Tuning a nanobody against the pilin assembly protein TrbC

The starting design is a 112-residue nanobody modelled against TrbC, a type-F conjugative transfer pilin assembly protein from Glaesserella parasuis. All structures and shifts in binding here come from computation, not experiment.

Target sequence: MSSSVYAKEFKATEPLNLSENEMAYFVSFSIPEQQIVTLIKAAERRNIPIYLNGLVKNDMGATAKAILYLAQKYDIKGVLVDPVRFQHYGINAVPALVKKCGDKFDLVVGNVDIDYALELIRTEGDCK

Starting nanobody: EVQLVESGGGLVQAGGSLRLSCVASGITIGDHFLAWYRQPPGNERDWVATIWSGLIDYADSVKGRFTVSRDNAKNTLYLQMNSLEPEDTATYYCWDEAAKIWGQGTLVTVSS

Predicted structure:
Amino acid sequence: MSSSVYAKEFKATEPLNLSENEMAYFVSFSIPEQQIVTLIKAAERRNIPIYLNGLVKNDMGATAKAILYLAQKYDIKGVLVDPVRFQHYGINAVPALVKKCGDKFDLVVGNVDIDYALELIRTEGDCK
Amino acid sequence: EVQLVESGGGLVQAGGSLRLSCVASGITIGDHFLAWYRQPPGNERDWVATIWSGLIDYADSVKGRFTVSRDNAKNTLYLQMNSLEPEDTATYYCWDEAAKIWGQGTLVTVSS
Repeated sequence: MSSSVYAKEFKATEPLNLSENEMAYFVSFSIPEQQIVTLIKAAERRNIPIYLNGLVKNDMGATAKAILYLAQKYDIKGVLVDPVRFQHYGINAVPALVKKCGDKFDLVVGNVDIDYALELIRTEGDCK
Repeated sequence: EVQLVESGGGLVQAGGSLRLSCVASGITIGDHFLAWYRQPPGNERDWVATIWSGLIDYADSVKGRFTVSRDNAKNTLYLQMNSLEPEDTATYYCWDEAAKIWGQGTLVTVSS
């Protein structure tokens, strides 16, 4: 399925530790190993934080071991499990890129290059 | 239609062995993150084992007794269960993380 950009607005009352401006990249273990590594590495090179929604039934033991496997095999360092961010941004499919600006954010969903996703936001989004 | 179908469950005496199979149709599972879960009577589903490329891992309660494996030519995930204990009694489910589907389950009953 191709990527799409969606502009959304937050309610100011959400319990946030989020910066006023952030970028966030969302992946999961539904993505095959080689592909997820390529995506994570691309986000790491751009200093974009990478977030996972844990494995089914939110099994943190299995999730932690899978993350450790990727870290050890591919030297991946910056992946965090943050289901709250998935819920906050309404992430229902991965990979997904979010660019937040104040009370608004842009969301690009789909298996596209991060540079292409950023260009979609620049041309069509609210958080150019 | 994408399906996972478990088989191989049954009644076995403590100390015995069973081999479970999970046959996938409508998808190719070869590079997918796959797992076995089990649901003891009256309880939630618990993680048992994971297989993903070079990652093979087990819950502490089954480590050393259970072996997960995959035969990509048969599009099938396996769980070899040895030294079974009554506490292993559960319905066993396979899970495909990429497809976000469960199998229907296969019942394993371990009698003392």

Numbering is sequential along each chain, with no antibody scheme. The binder's CDR2 lies against target helices, with Trp52 in a largely hydrophobic patch and Asp57 paired with target Lys65. Binder Phe33 (CDR1) and Glu97 (CDR3) meet the target loop residues Phe29 and Leu55, while binder Tyr37, Trp95 and Trp102 gather around target Val56. Every change is in the binder, and each variant is compared with its parent sequence, the best design so far.

1. W52M/A98Q. Trp52 rests against target Phe29, Glu33, Ile36, Tyr69 and Leu70, and Ala98 in CDR3 touches target Ser30. The modelled interface deteriorates sharply, and no reliable pose emerges. Losing the broad indole ring is a likely cause, though the two changes are not separated.

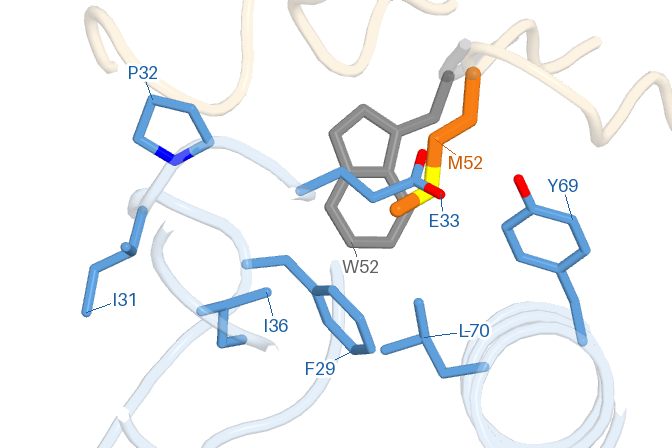
W52M, with the old side chain gray, the new one orange, and target residues including Phe29, Ile36 and Tyr69 blue. Only one of the repeated predictions is pictured each time, with dashes for its possible hydrogen bonds; the discussion ignores those that don't recur across predictions.

2. D57P. Asp57 lies against target Lys65 and forms a salt bridge with it. This variant is a far poorer predicted binder and cannot be placed with confidence. Proline both removes the charge and restricts the backbone, and either could be responsible.

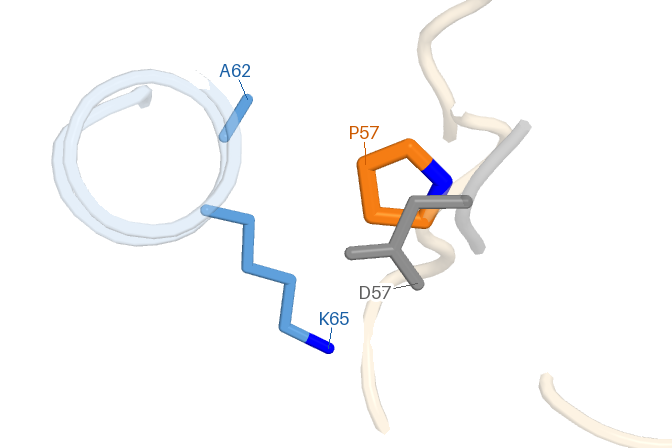
D57P beside target Ala62 and Lys65.

3. G54E/D57Y. In CDR2, the Gly54 backbone hydrogen-bonds to target Tyr69, and Asp57 pairs with target Lys65. The combination is predicted to destabilize the complex severely. Its contacts are uncertain, but it shares the loss of the Asp57 carboxylate with variant 2.

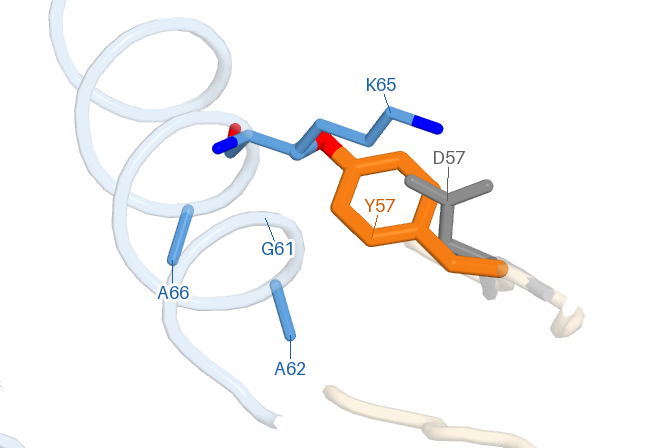
D57Y near target Ala62, Lys65 and Ala66.

4. F33L/W52K/A98S. Phe33 touches target Phe29, Leu55 and Ala66, Trp52 covers the hydrophobic patch, and Ala98 meets target Ser30. These changes are predicted to impair binding greatly, leaving no dependable pose. A charged lysine among nonpolar groups is a plausible culprit, but it is not tested alone.

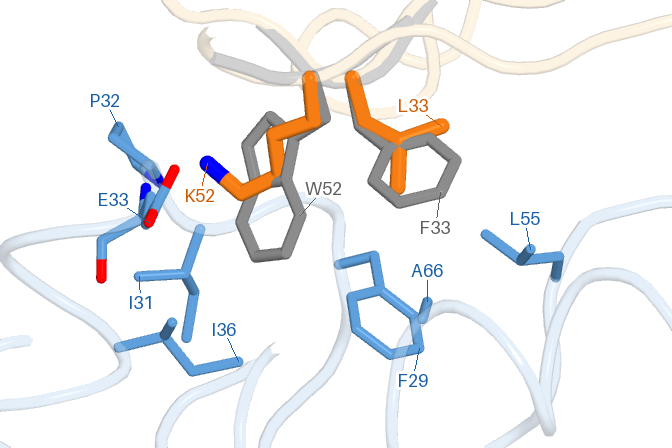
W52K and F33L laid onto the parent's pose, near target Phe29, Ile36 and Leu55.

5. I56P/A98S. Ile56 in CDR2 has no consistent target contact, while Ala98 sits against target Ser30. The result is a much poorer predicted binder with no trustworthy placement. Proline may distort the backbone between binder Leu55 and Asp57, although the serine could also contribute.

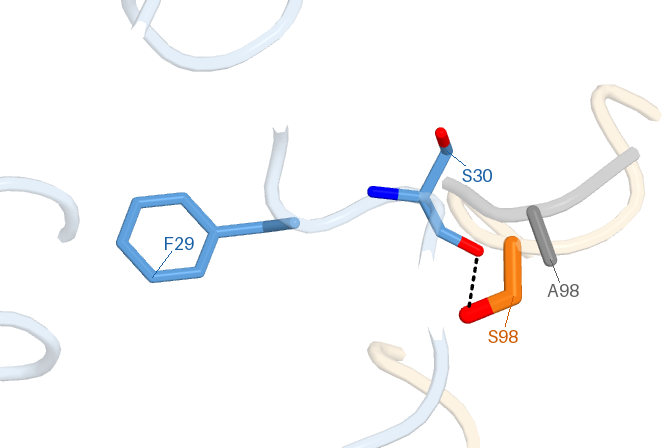
A98S beside target Phe29 and Ser30.

6. W52V. A small branched side chain replaces the ring that spans target Phe29, Ile36, Tyr69 and Leu70. This alone is predicted to destabilize the complex greatly, and the pose becomes uncertain. Valine is also nonpolar, so the patch probably needs tryptophan's size and shape as well.

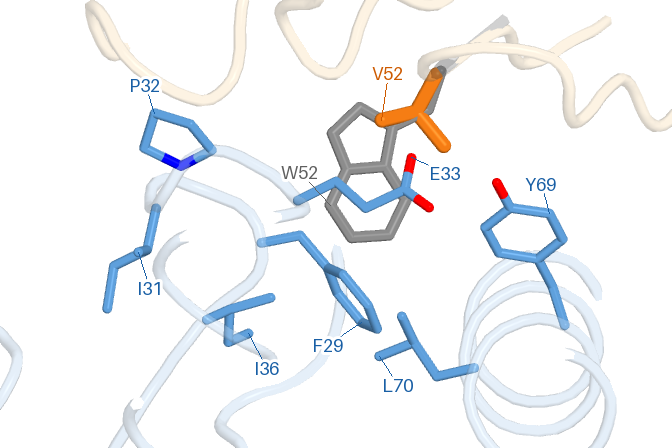
W52V laid onto the parent's pose, among target Phe29, Ile36, Tyr69 and Leu70.

7. W52H/S53T. Trp52 occupies the hydrophobic patch, and neighboring Ser53 hydrogen-bonds to target Glu33. The modelled interface deteriorates badly, with no clear docking arrangement. Histidine may be too small and polar, though threonine's added methyl group cannot be excluded as a cause.

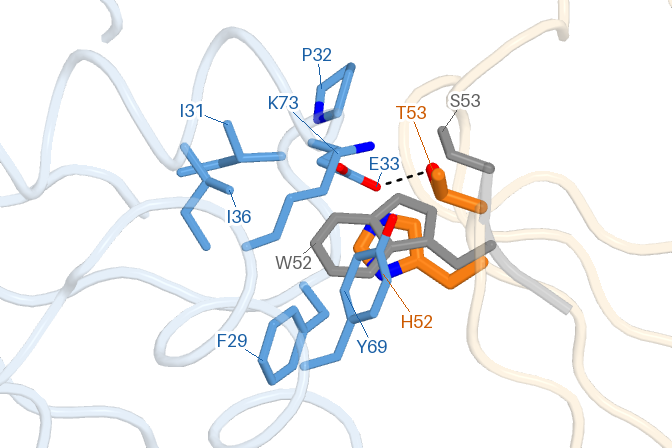
W52H and S53T near target Phe29, Glu33 and Tyr69.

8. L55Y/W95P/E97Q. Binder Leu55 touches target Ala66 and Tyr69, Trp95 touches target Val56, and Glu97 lies against target Phe29 and Leu55. Together the changes are predicted to impair binding severely. No reliable pose shows why, but proline at the base of CDR3 could remove packing and reshape the loop.

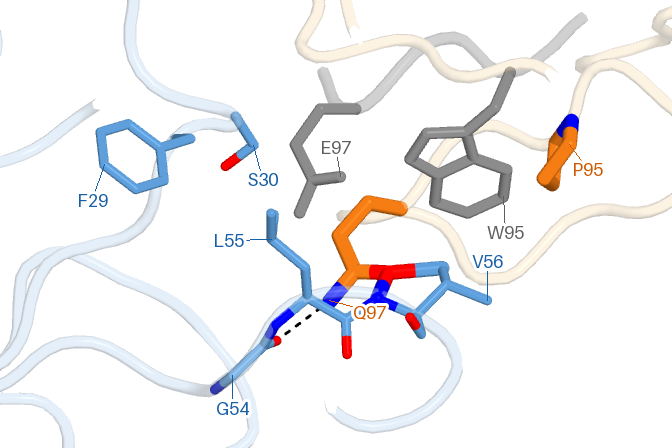
E97Q and W95P near target Phe29, Leu55 and Val56.

9. F33I/W52Y. Both original rings contact target Phe29, and Phe33 also reaches target Leu55 and Ala66. The variant is a far poorer predicted binder, and its position is unresolved. Even tyrosine may not substitute for tryptophan, although the isoleucine confounds that reading.

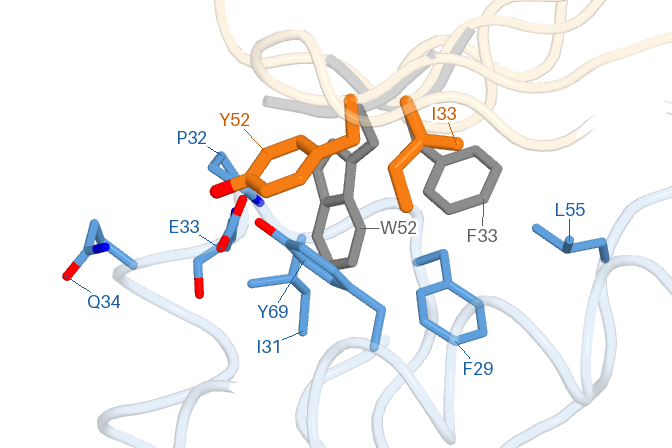
W52Y and F33I laid onto the parent's pose, near target Phe29, Leu55 and Tyr69.

10. K100R. Lys100 in CDR3 only grazes target Ser30. The modelled interface is essentially unchanged. Arginine makes no persistent contact, as suits a peripheral position where the charge is kept. The starting design remains the parent sequence.

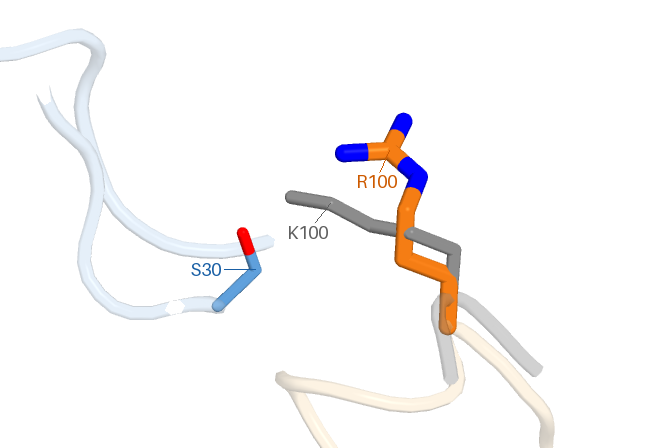
K100R near target Ser30.

11. I29F/F33L/Y58F. Ile29 in CDR1 has no regular target contact, Phe33 touches target Phe29, Leu55 and Ala66, and Tyr58 in CDR2 brushes target Lys65. The modelled interface improves, and this becomes the parent sequence. Leu33 keeps target Phe29 and Leu55 but loses Ala66, while the new phenylalanines contact no more than their predecessors. The contacts do not explain the gain, and no single change can be credited.

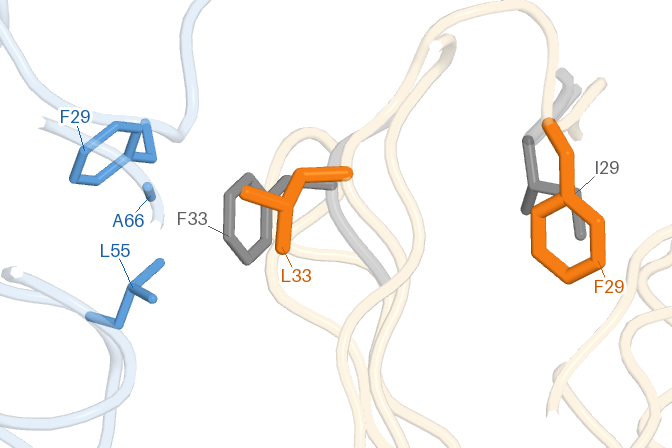
F33L and I29F, with target Phe29, Leu55 and Ala66.

12. E97G. Glu97 lies against target Phe29 and Leu55. Removing its side chain is predicted to destabilize the complex greatly, and no convincing pose remains. Glutamate's methylene groups probably supply useful packing, and glycine may also loosen CDR3.

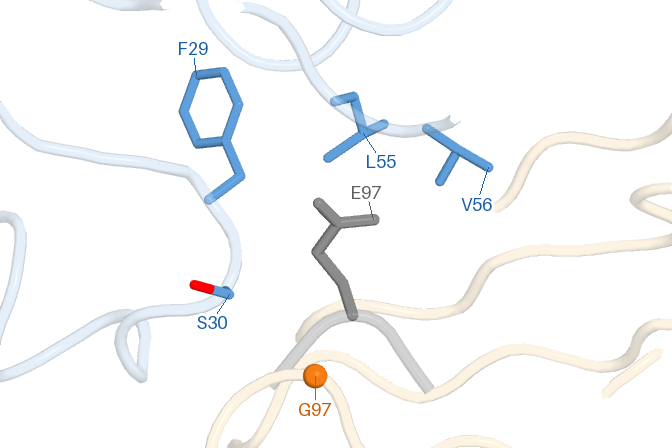
E97G beside target Phe29, Ser30 and Leu55.

13. S53P. In the parent sequence, Ser53 hydrogen-bonds to target Glu33 and Tyr69. The modelled interface deteriorates steeply. Pro53 loses those bonds and only skims target Glu33. With neither a hydroxyl nor a backbone NH, proline seems poorly suited to this polar spot.

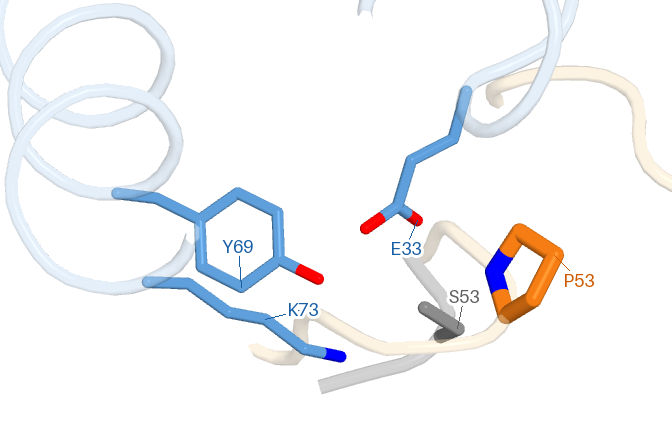
S53P near target Glu33, Tyr69 and Lys73.

14. L55Q/D57Q/A98M. Binder Leu55 rests on target Ala66 and Tyr69, Asp57 pairs with target Lys65, and Ala98 lightly contacts target Phe29 and Ser30. This is a much poorer predicted binder, without a credible pose. Neutral glutamine cannot keep the salt bridge and may suit the nonpolar contact poorly, but the effects are entangled.

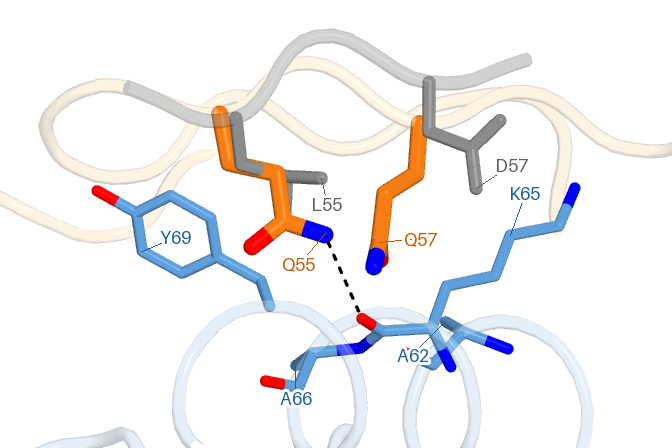
D57Q and L55Q beside target Lys65, Ala66 and Tyr69.

15. L55M. Binder Leu55 sits on the target helix at Ala66 and Tyr69. The change is predicted to impair binding. Met55 touches the same residues, and binder Arg45 even gains a backbone hydrogen bond to target Lys57, so the contacts offer no explanation. Ordering the more flexible methionine may carry a cost.

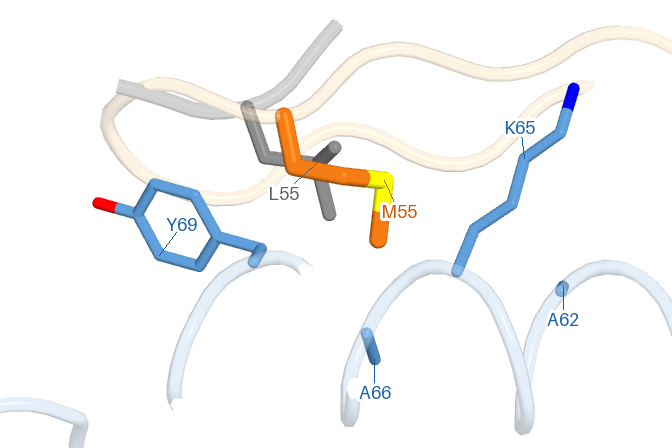
L55M beside target Ala66 and Tyr69.

16. L55W. The same leucine, against target Ala66 and Tyr69, becomes a large aromatic residue. This is predicted to stabilize the complex and is carried forward. Trp55 keeps both contacts and adds target Lys65. Binder Trp47, Trp52 and Ser53 gain packing against target Lys65, Pro32 and Glu33, respectively. Meanwhile, binder Tyr37 loses its hydrogen bond to the target Val56 backbone and its contact with Lys57, and Trp47 leaves target Asp59. Broader coverage of the helix plausibly outweighs these losses.

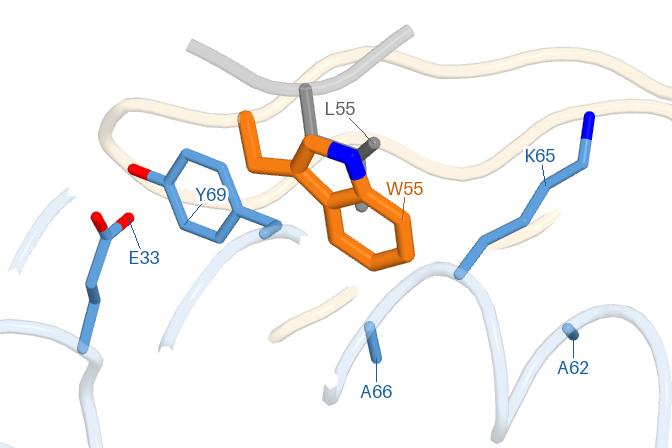
L55W near target Lys65, Ala66 and Tyr69.

17. S53D/G54M. Ser53 now lies against target Glu33, both binder backbones hydrogen-bond to that glutamate, and Gly54 also bonds to target Tyr69. The variant is a better predicted binder and becomes the parent sequence. Asp53 keeps serine's contacts despite sharing the glutamate's charge. Met54 loses the Tyr69 bond but adds packing against target Glu33 and Lys73. Binder Trp52 gains a hydrogen bond to the target Ile31 backbone, and Trp55 gains a backbone bond to target Glu33 and contact with target Leu55. CDR2 appears to fit more closely, though neither change is isolated.

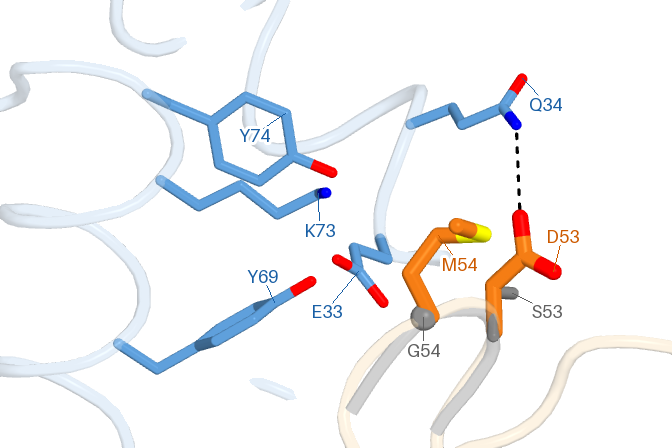
G54M and S53D near target Glu33, Tyr69 and Lys73.

18. M54K/D57W/E97V. Met54 touches target Glu33 and Lys73, Asp57 pairs with target Lys65, and Glu97 meets target Phe29 and Leu55. The set is predicted to impair binding severely, and no firm pose results. The lost salt bridge, repulsion from target Lys73 and altered CDR3 packing could each contribute.

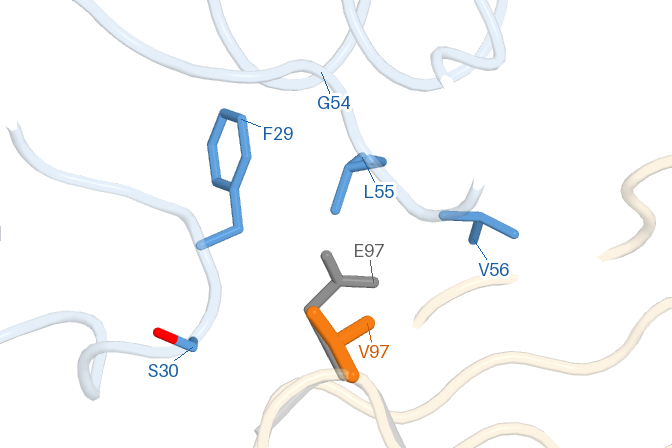
E97V laid onto the parent's pose, near target Phe29, Leu55 and Val56.

The best design is variant 17, which carries I29F/F33L/S53D/G54M/L55W/Y58F. It is a far better predicted binder than the start, and its interface is modelled with confidence.

Final nanobody: EVQLVESGGGLVQAGGSLRLSCVASGITFGDHLLAWYRQPPGNERDWVATIWDMWIDFADSVKGRFTVSRDNAKNTLYLQMNSLEPEDTATYYCWDEAAKIWGQGTLVTVSS

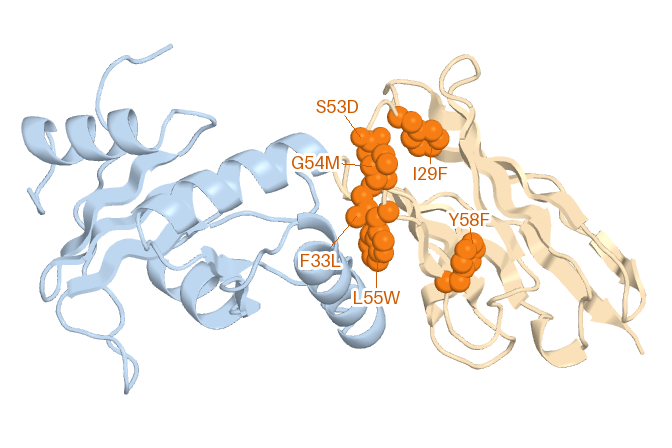
The final complex, with the target pale blue, the binder pale orange and side chains that differ from the start as orange spheres.

Against this target, the predictions favor an interface centered on CDR2. They favor tryptophan at binder position 52, over target Phe29, Ile36 and Leu70, and another at 55, where it outperforms leucine and methionine along the target helix. Aspartate is preferred at 57, opposite target Lys65, which in the final model also pairs with binder Asp60. Binder positions 53 to 55 offer backbone hydrogen bonds to target Glu33, with Asp53 and Met54 favored as a pair. Against target Phe29 and Leu55, the models accept leucine or phenylalanine at binder position 33 and favor keeping Glu97, while binder Tyr37, Trp95 and Trp102 supply aromatic packing around target Val56.

The predictions argue against shrinking Trp52, removing the charge at 57, stripping position 97 to glycine, or putting proline at 53 or 57. Proline at 56 or 95 also looks unfavorable, though each appears only alongside other changes.